# A nanobody against superoxide dismutase, change by change

We start with a nanobody of 119 residues, modelled against the side of a superoxide dismutase from Halanaerobiaceae. Every structure and outcome here is a computed prediction, and none has been confirmed by experiment.

Target sequence: MAVEPKIFNFDDVKGISENQLNQHYQLYLGYINSLENIMTTLSTEEQTNYEYRGLKEGETYSLDGIVLHELYFANLGQTNVNPARELIWLINRDFGNYRNWLNDFMRTARVARGWAVLAYDYRDESLHNIMQNAHNVGVVWHAWPLLVLDVYEHAYMIDFGINKERYLGVFKQNIDWSIVNKRFYSLSPINL

Starting nanobody: QVKLQESGGGLVQPGESLTLSCAVSVRNIDFAAMGWYRQAPGKQREMVASIIRGFLKLYLDSVKGRFTVSRDNTKNTVKLQMNSLKPEDTAIYYCNAILLPGDEIYDYWGQGTQVTVSS

Predicted structure:
Amino acid sequence: MAVEPKIFNFDDVKGISENQLNQHYQLYLGYINSLENIMTTLSTEEQTNYEYRGLKEGETYSLDGIVLHELYFANLGQTNVNPARELIWLINRDFGNYRNWLNDFMRTARVARGWAVLAYDYRDESLHNIMQNAHNVGVVWHAWPLLVLDVYEHAYMIDFGINKERYLGVFKQNIDWSIVNKRFYSLSPINL
Amino acid sequence: QVKLQESGGGLVQPGESLTLSCAVSVRNIDFAAMGWYRQAPGKQREMVASIIRGFLKLYLDSVKGRFTVSRDNTKNTVKLQMNSLKPEDTAIYYCNAILLPGDEIYDYWGQGTQVTVSS
């Protein structure tokens, strides 16, 4: 199965350099290549159980690496779009207010080694800030991602060095709410 | 051109019920969200109830348990059942619909219908 890379326009991203964004995009392309190599190996070679476990772990690492980077790149940008009214309603219901949500999201991001994700959980019908310490660690299967923040060091080290807090501040100014709103209005009931 | 038309408003006594309905001028449009907002004199417009994708229902706290929002996809209408009406519910009620074609979000509003609950 060939995975086609998505193309992103970073013109509206402020405070993260073209060099940082381009190198990050090259890493994203690397996950696509790794997945294709893993799938080829799985289909053409016999493995020991030890080898098979390694390939299966790499499979989800690459799959989730692809998806999370695509979601992150898509929701980057300085726009004048506000969060959807109904999304704000859910944030108020589930976190008390927007500031409480944002503080909890940023706290989640500070402690995460990989990702912070605002998601709608279909099982409890509520919003959550989800911490992931790797692409394939901390995934919640009944949750639909709305806002994705990459906090791996590769996301900010070129521009910010060890100053993760300054990176988080810049990210807050680059949330493209038009994309988050589209994801919210694209929610679809799961019939299991 | 998408047009929304509200009906069912009127003057009622406290404790009575009304059903608001919102008709959409075109068929074969799958709205991402449909709902009801209200504006009392001197106040800002506020969300009363909304249905996202036909399943996620949101309600203003002061109407929860008294109002029920529903959507009839076969008639492409949204309704608001308003029970146990109070003078505080007096407002102009507006139908709202969100359309998500491709990469754009379109926000449509009706003209409004007056609901008056005698004090």

Numbering runs sequentially along each chain, without an antibody numbering scheme. The binder's CDR2 lies over a largely hydrophobic patch, with Phe55 against the target's Tyr120, Tyr122 and Leu187 through Pro189. CDR3 follows the target helix carrying Asn181, Lys182 and Tyr185, and CDR1 also reaches that tyrosine. The framework, along with Leu58, Asn96 and Asp107, meets another target helix, which presents Arg85, Glu86, Trp89 and Leu90.

## 1. Phe55→Asp + Leu58→Tyr

We change the binder by Phe55→Asp + Leu58→Tyr, and the predicted result is a severe impairment of binding. The model cannot place this variant reliably, so we have no new contacts to read. Plausibly, aspartate's charge is unwelcome among the target's Tyr120, Tyr122 and Leu187, and tyrosine may be too bulky beside its Glu86 and Leu90. We keep the starting design.

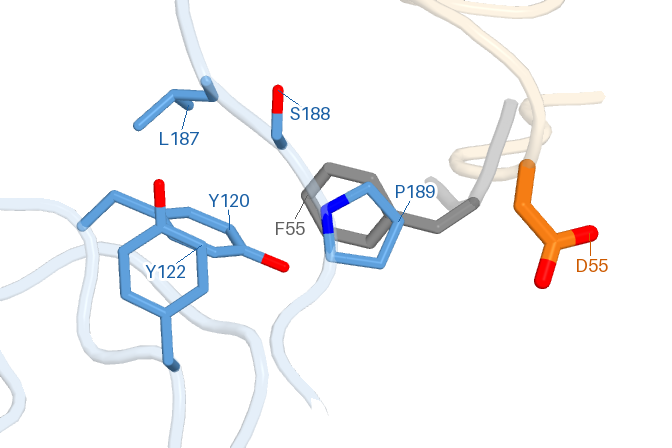
Phe55→Asp beside the target's Tyr120, Tyr122, Leu187, Ser188 and Pro189, with the old side chain gray, the new one orange and target residues blue. Only one of the repeated predictions is pictured each time, with dashes for its possible hydrogen bonds; the description keeps to bonds found in a majority of the models.

## 2. Ala32→Ile + Leu56→Trp

The Ala32→Ile + Leu56→Trp variant loses predicted affinity. Ile32 rests on the target's Tyr185, as alanine did, while Trp56 reaches beyond Tyr120 to Phe184, Leu187 and Pro189. Although new hydrogen bonds form elsewhere, the binder's Tyr37 loses its bonds to the target's Arg85 and Glu86. The added bulk may be shifting the binder at the framework's expense. Neither change stays.

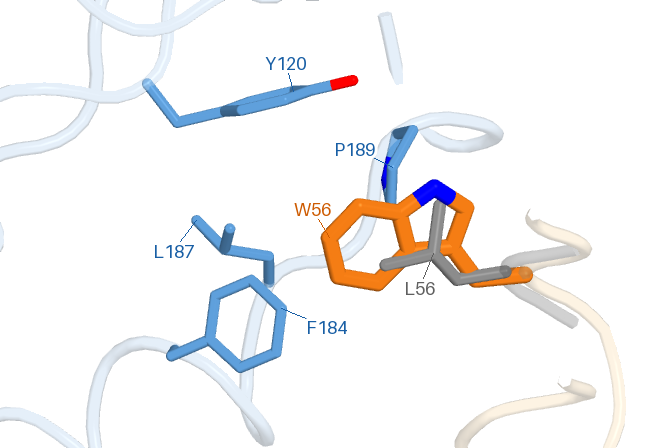
Leu56→Trp near the target's Tyr120, Phe184, Leu187 and Pro189, with the old binder laid onto the new pose.

## 3. Ile52→Val + Gly102→Ser

In predicted binding, Ile52→Val + Gly102→Ser is about level with the best design so far. The smaller valine still covers the target's Glu86 and Phe184, and Glu86 swaps its hydrogen-bond partner from the binder's Tyr37 to Ser50. Ser102 gives up the backbone bond that glycine made to the target's Lys182. Gains and losses may be cancelling, and the starting design stands.

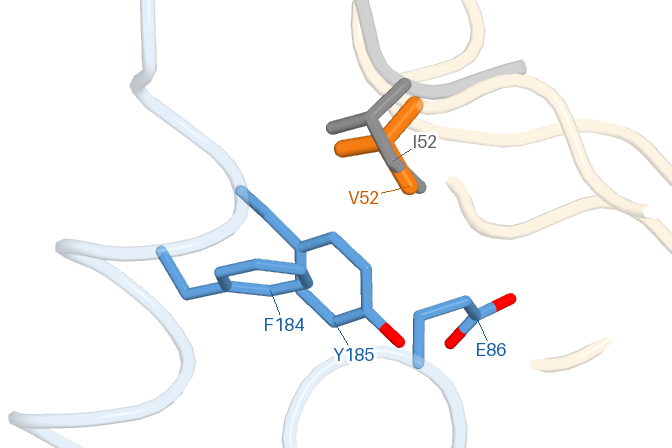
Ile52→Val with the target's Glu86, Phe184 and Tyr185.

## 4. Ala32→Leu + Leu100→Met

With Ala32→Leu + Leu100→Met, we see essentially no net effect on modelled binding. Leu32 stays against the target's Tyr185. Met100 keeps the target's Lys182 but lets go of Tyr185 and Ser186, while the binder's Arg53 settles onto Tyr185, perhaps compensating. We carry neither change forward.

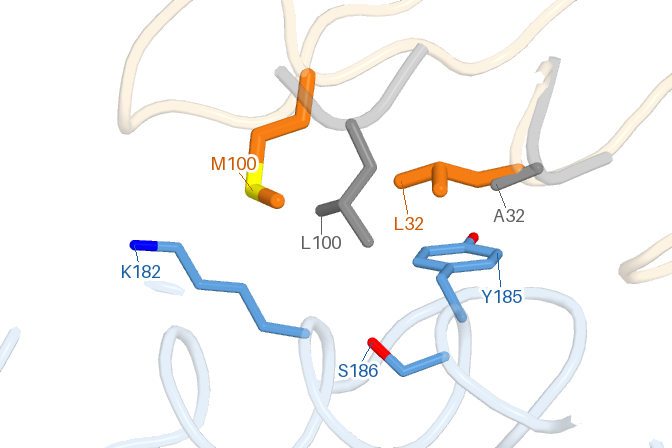
Leu100→Met and Ala32→Leu around the target's Lys182, Tyr185 and Ser186.

## 5. Ile52→Val + Lys57→Ile

The Ile52→Val + Lys57→Ile variant gains predicted affinity. As in variant 3, Val52 sits on the target's Glu86 and Phe184, the binder's Ser50 takes over the bond to Glu86, and Arg53 and Leu56 add packing against the target's Tyr185 and Phe184. Position 57 has no lasting contact as either residue. Isoleucine might help indirectly, or valine might offer a benefit that Ser102 masked earlier. This becomes the best design so far.

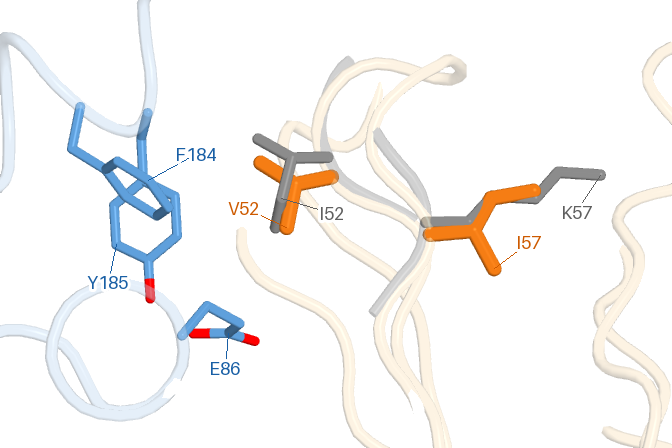
Ile52→Val and Lys57→Ile, shown with the target's Glu86, Phe184 and Tyr185.

## 6. Arg53→His + Phe55→Leu

Arg53→His + Phe55→Leu gives a weaker predicted binder than the best design so far. Arginine lay along the target's Tyr185 and Leu187 and hydrogen-bonded to the Leu187 backbone; the shorter histidine only grazes them. Leu55 holds most of the phenylalanine's patch but misses the target's Tyr120. Both may simply lack reach, and we drop them.

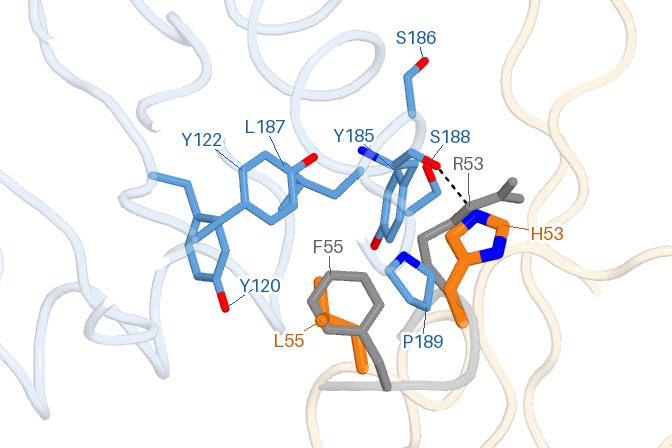
Phe55→Leu and Arg53→His by the target's Tyr120, Tyr122 and Tyr185 through Pro189.

## 7. Leu58→Ile + Ile105→Glu

Next comes Leu58→Ile + Ile105→Glu, and binding is predicted to suffer. Ile58 retains the target's Glu86 and Trp89 but loses Leu90. Where Ile105 nestled against the target's Asn181 and Tyr185, glutamate hardly makes contact. A charged side chain probably prefers water to that aromatic surface, though either change could be responsible. We keep neither.

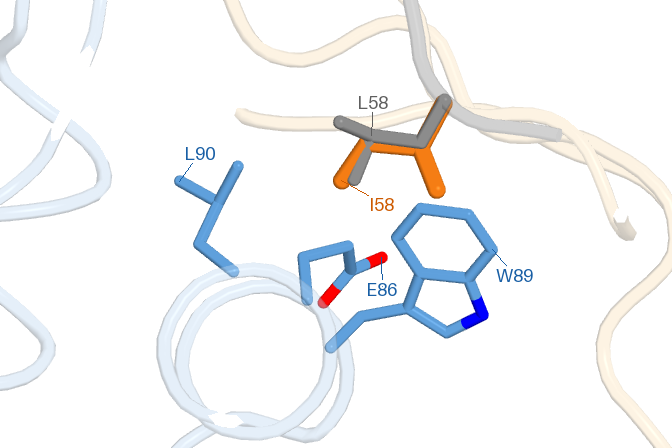
Leu58→Ile beside the target's Glu86, Trp89 and Leu90.

## 8. Arg53→Lys + Asp103→Pro

The Arg53→Lys + Asp103→Pro variant loses a great deal of predicted affinity. Lys53 keeps the target's Tyr185 but loses both the packing and the backbone bond at Leu187. Pro103 gives up aspartate's salt bridge to the target's Lys182 and merely brushes Ser178, and its rigid ring may distort CDR3. The binder's Phe55 also slips off the target's Tyr120. We discard the pair.

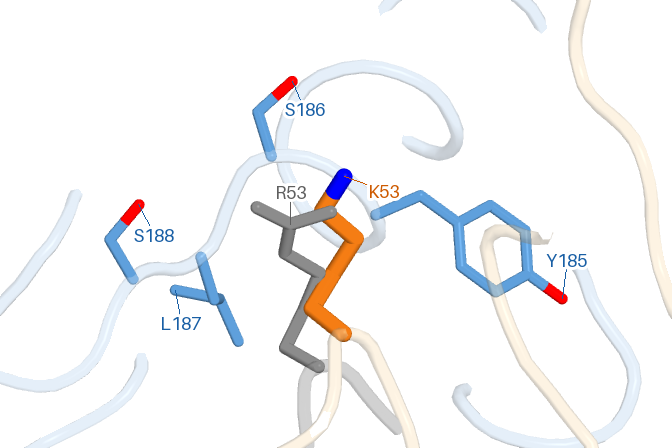
Arg53→Lys alongside the target's Tyr185, Ser186, Leu187 and Ser188.

## 9. Asn28→Gly + Asp103→Gly

Asn28→Gly + Asp103→Gly is predicted to bind more strongly than the best design so far. Asp103's salt bridge goes again, but now the Gly103 backbone hydrogen-bonds to the target's Lys182, and the binder's neighbouring Glu104 takes over the bridge. Glycine's flexibility may let the loop make this arrangement. Position 28 makes no consistent contact before or after, so its share is unknown. We carry both forward.

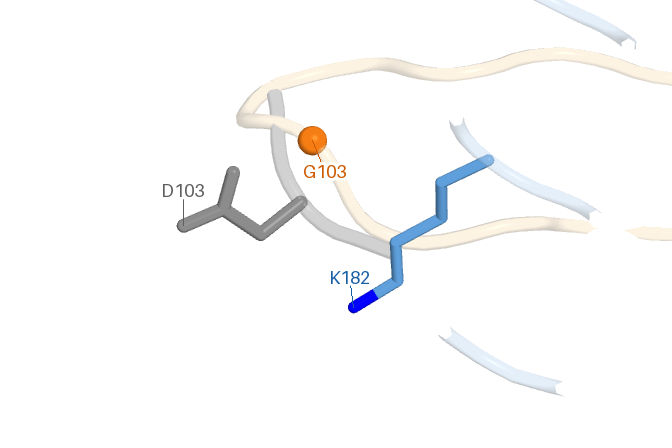
Asp103→Gly next to the target's Lys182.

## 10. Ala32→Ser + Arg53→Lys + Pro101→Ala

We apply Ala32→Ser + Arg53→Lys + Pro101→Ala, and predicted binding improves. Ser32 keeps alanine's packing on the target's Tyr185, and its hydroxyl allows a hydrogen bond to that residue's backbone. Lys53 lacks arginine's backbone bond but lies along the target's Tyr185, Ser186 and Leu187. Position 101 remains without a stable contact, and the binder's Glu104 loses its salt bridge.

Lysine is evidently acceptable here, which casts suspicion on proline in variant 8, although the backgrounds differ. All three changes join the best design so far.

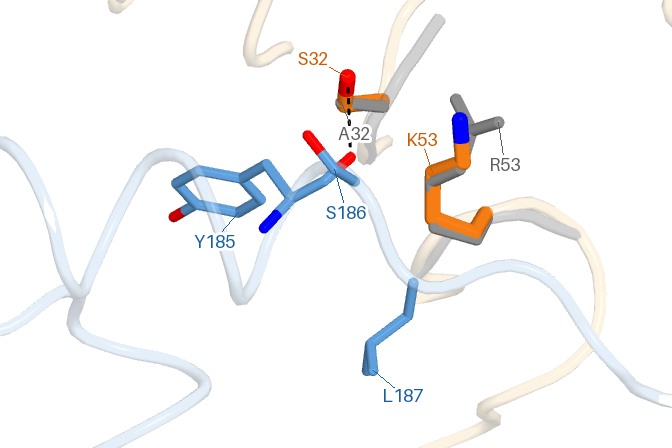
Arg53→Lys and Ala32→Ser with the target's Tyr185, Ser186 and Leu187.

## 11. Ser32→Leu + Ile105→Leu

The Ser32→Leu + Ile105→Leu variant falls sharply in predicted affinity. Leu32 still touches the target's Tyr185 but cannot make serine's hydrogen bond. Leu105 meets the same target residues as isoleucine: Asn181, Lys182 and Tyr185. Elsewhere, the binder's Phe55 leaves the target's Tyr120, and Leu100 leaves Tyr185. Leucine at 32 was tolerated in variant 4, so the cost may come from losing serine or from a subtler misfit at 105. Neither change stays.

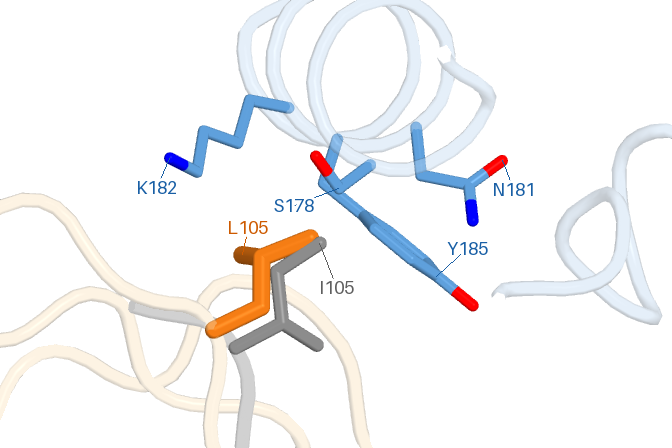
Ile105→Leu near the target's Ser178, Asn181, Lys182 and Tyr185.

## 12. Phe55→Val + Leu56→Ile + Asn96→Glu

Phe55→Val + Leu56→Ile + Asn96→Glu makes a far weaker predicted binder than the best design so far. Val55 reaches only the target's Pro189, abandoning Tyr120, Tyr122 and Leu187. Ile56 keeps leucine's contacts and adds Leu187. Glu96 turns a hydrogen bond with the target's Arg85 into a salt bridge, but brings negative charge close to its Glu86. Lost packing and repulsion could both contribute, and we set all three aside.

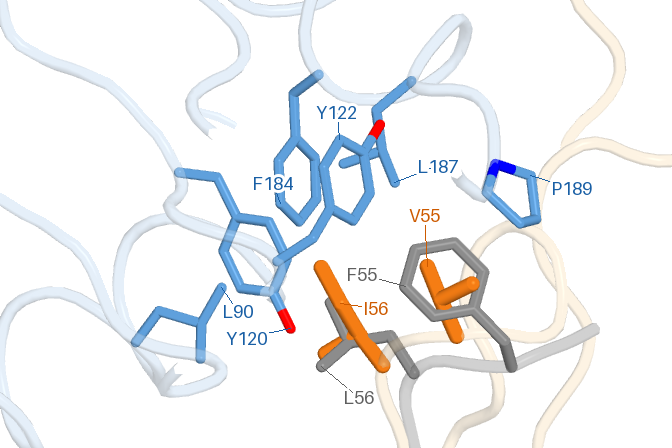
Phe55→Val and Leu56→Ile among the target's Leu90, Tyr120, Tyr122, Phe184, Leu187 and Pro189.

## 13. Phe55→Tyr + Leu58→Phe

When we make Phe55→Tyr + Leu58→Phe, modelled binding is heavily impaired. Tyrosine adds just a hydroxyl, yet of the old patch it retains only the target's Pro189, perhaps because that polar tip is hard to accommodate. Phe58 adds the target's Leu90 to Glu86 and Trp89, but the binder's Lys53 and Leu100 both come off the target's Tyr185. We adopt neither change.

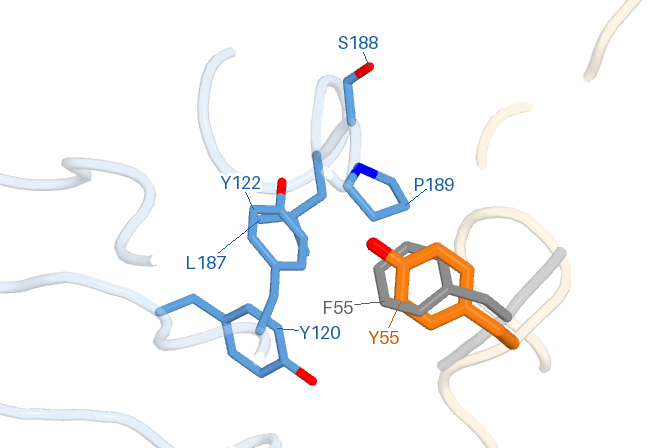
Phe55→Tyr with the target's Tyr120, Tyr122, Leu187, Ser188 and Pro189.

## 14. Ser50→Glu + Lys53→Leu + Phe55→Ser

The Ser50→Glu + Lys53→Leu + Phe55→Ser variant suffers a large predicted loss of affinity. Ser50 only skimmed the target's Glu86, whereas glutamate presses a like charge against it, and the binder's Met47 loses the target's Arg85 and Glu86. Leu53 trades the target's Tyr185 and Ser186 for Tyr120 and Phe184. Ser55 scarcely reaches the target at all. Any of these could hurt, and none is kept.

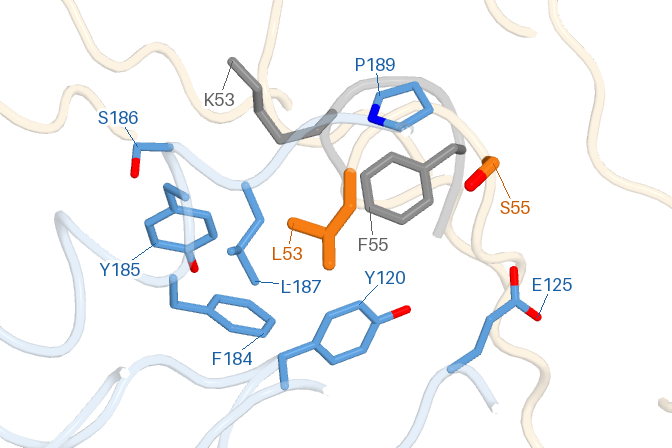
Lys53→Leu and Phe55→Ser near the target's Tyr120, Glu125, Phe184 through Leu187, and Pro189.

## 15. Ser32→Asp + Leu58→Asn

Ser32→Asp + Leu58→Asn is expected to bind much more weakly than the best design so far. Asp32 loses the bond to the target's Tyr185 backbone and most of the packing; unlike serine, a carboxylate cannot normally donate a hydrogen bond. Asn58 keeps the target's Trp89 but loses Glu86, and its polar amide is probably a poor substitute for leucine there. We leave both behind.

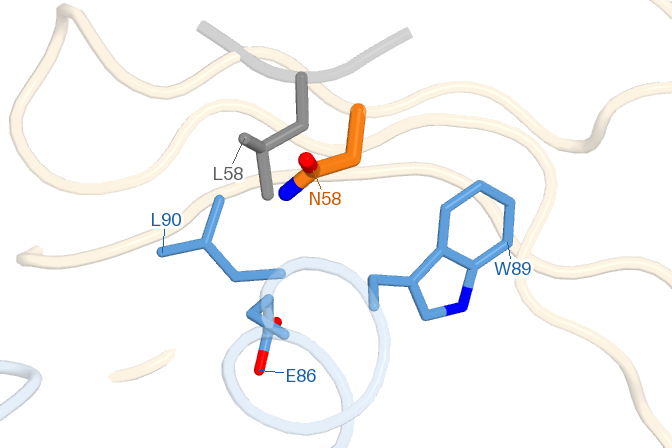
Leu58→Asn beside the target's Glu86, Trp89 and Leu90.

## 16. Ser50→Ile + Gly103→Tyr

We change the binder by Ser50→Ile + Gly103→Tyr, and the prediction is a steep decline in binding. Ile50 leans on the target's Glu86 and, as with Glu50, the binder's Met47 loses the target's Arg85 and Glu86, suggesting crowding. Tyr103 lies against the target's Ile179 and Lys182 but forfeits glycine's backbone bond. The binder's Ser32 loses its hydrogen bond too. Neither change is carried forward.

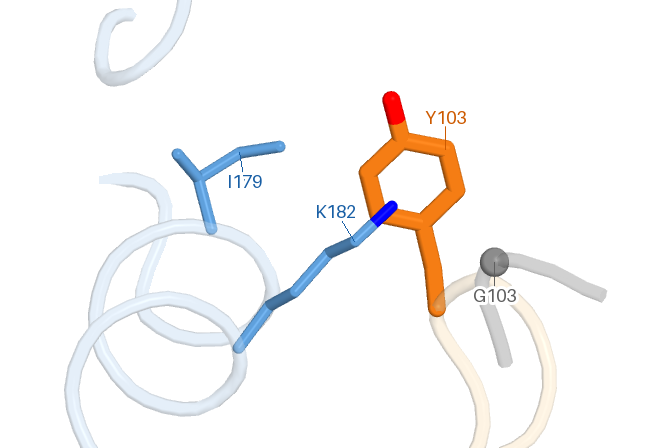
Ser50→Ile's companion change, Gly103→Tyr, beside the target's Ile179 and Lys182.

## The resulting design

The best overall is variant 10, which carries Asn28→Gly + Ala32→Ser + Ile52→Val + Arg53→Lys + Lys57→Ile + Pro101→Ala + Asp103→Gly. Its predicted binding is far better than the starting design's, with moderate confidence in the modelled interface.

Final nanobody: QVKLQESGGGLVQPGESLTLSCAVSVRGIDFSAMGWYRQAPGKQREMVASIVKGFLILYLDSVKGRFTVSRDNTKNTVKLQMNSLKPEDTAIYYCNAILLAGGEIYDYWGQGTQVTVSS

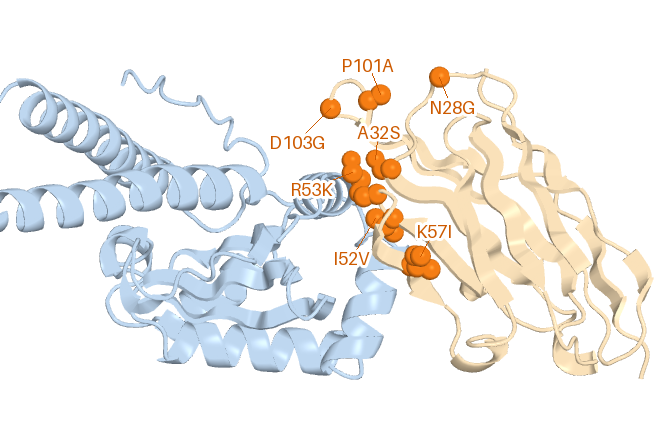
The whole final complex, with the target pale blue, the binder pale orange and side chains that differ from the start as orange spheres.

## What this target wants

Our changes always came in groups, so these preferences are inferences. Over the target's patch of Tyr120, Tyr122, Phe184 and Leu187, the predictions favor Phe55, supported by Leu56 and Val52, with a long lysine or arginine at 53. Every variant replacing Phe55 fares worse, even with tyrosine, as does every variant replacing Leu58 beside the target's Trp89.

Around the target's Tyr185, they favor a small hydrogen-bonding serine at 32 and hydrophobic side chains at 98, 100 and 105, preferably isoleucine at 105. At the target's Lys182, they favor a flexible Gly103 that bonds through its backbone. The target's Arg85 is held by Tyr37, Met47, Asn96, Asp107 and Trp109, of which only Asn96 was varied.

The predictions argue against negative charge near the target's Glu86 or against its aromatic surfaces, against enlarging Ser50, and against proline or a bulky ring at 103. Above all, they favor small side chains that preserve the existing fit over larger ones that gain local contacts while disturbing others.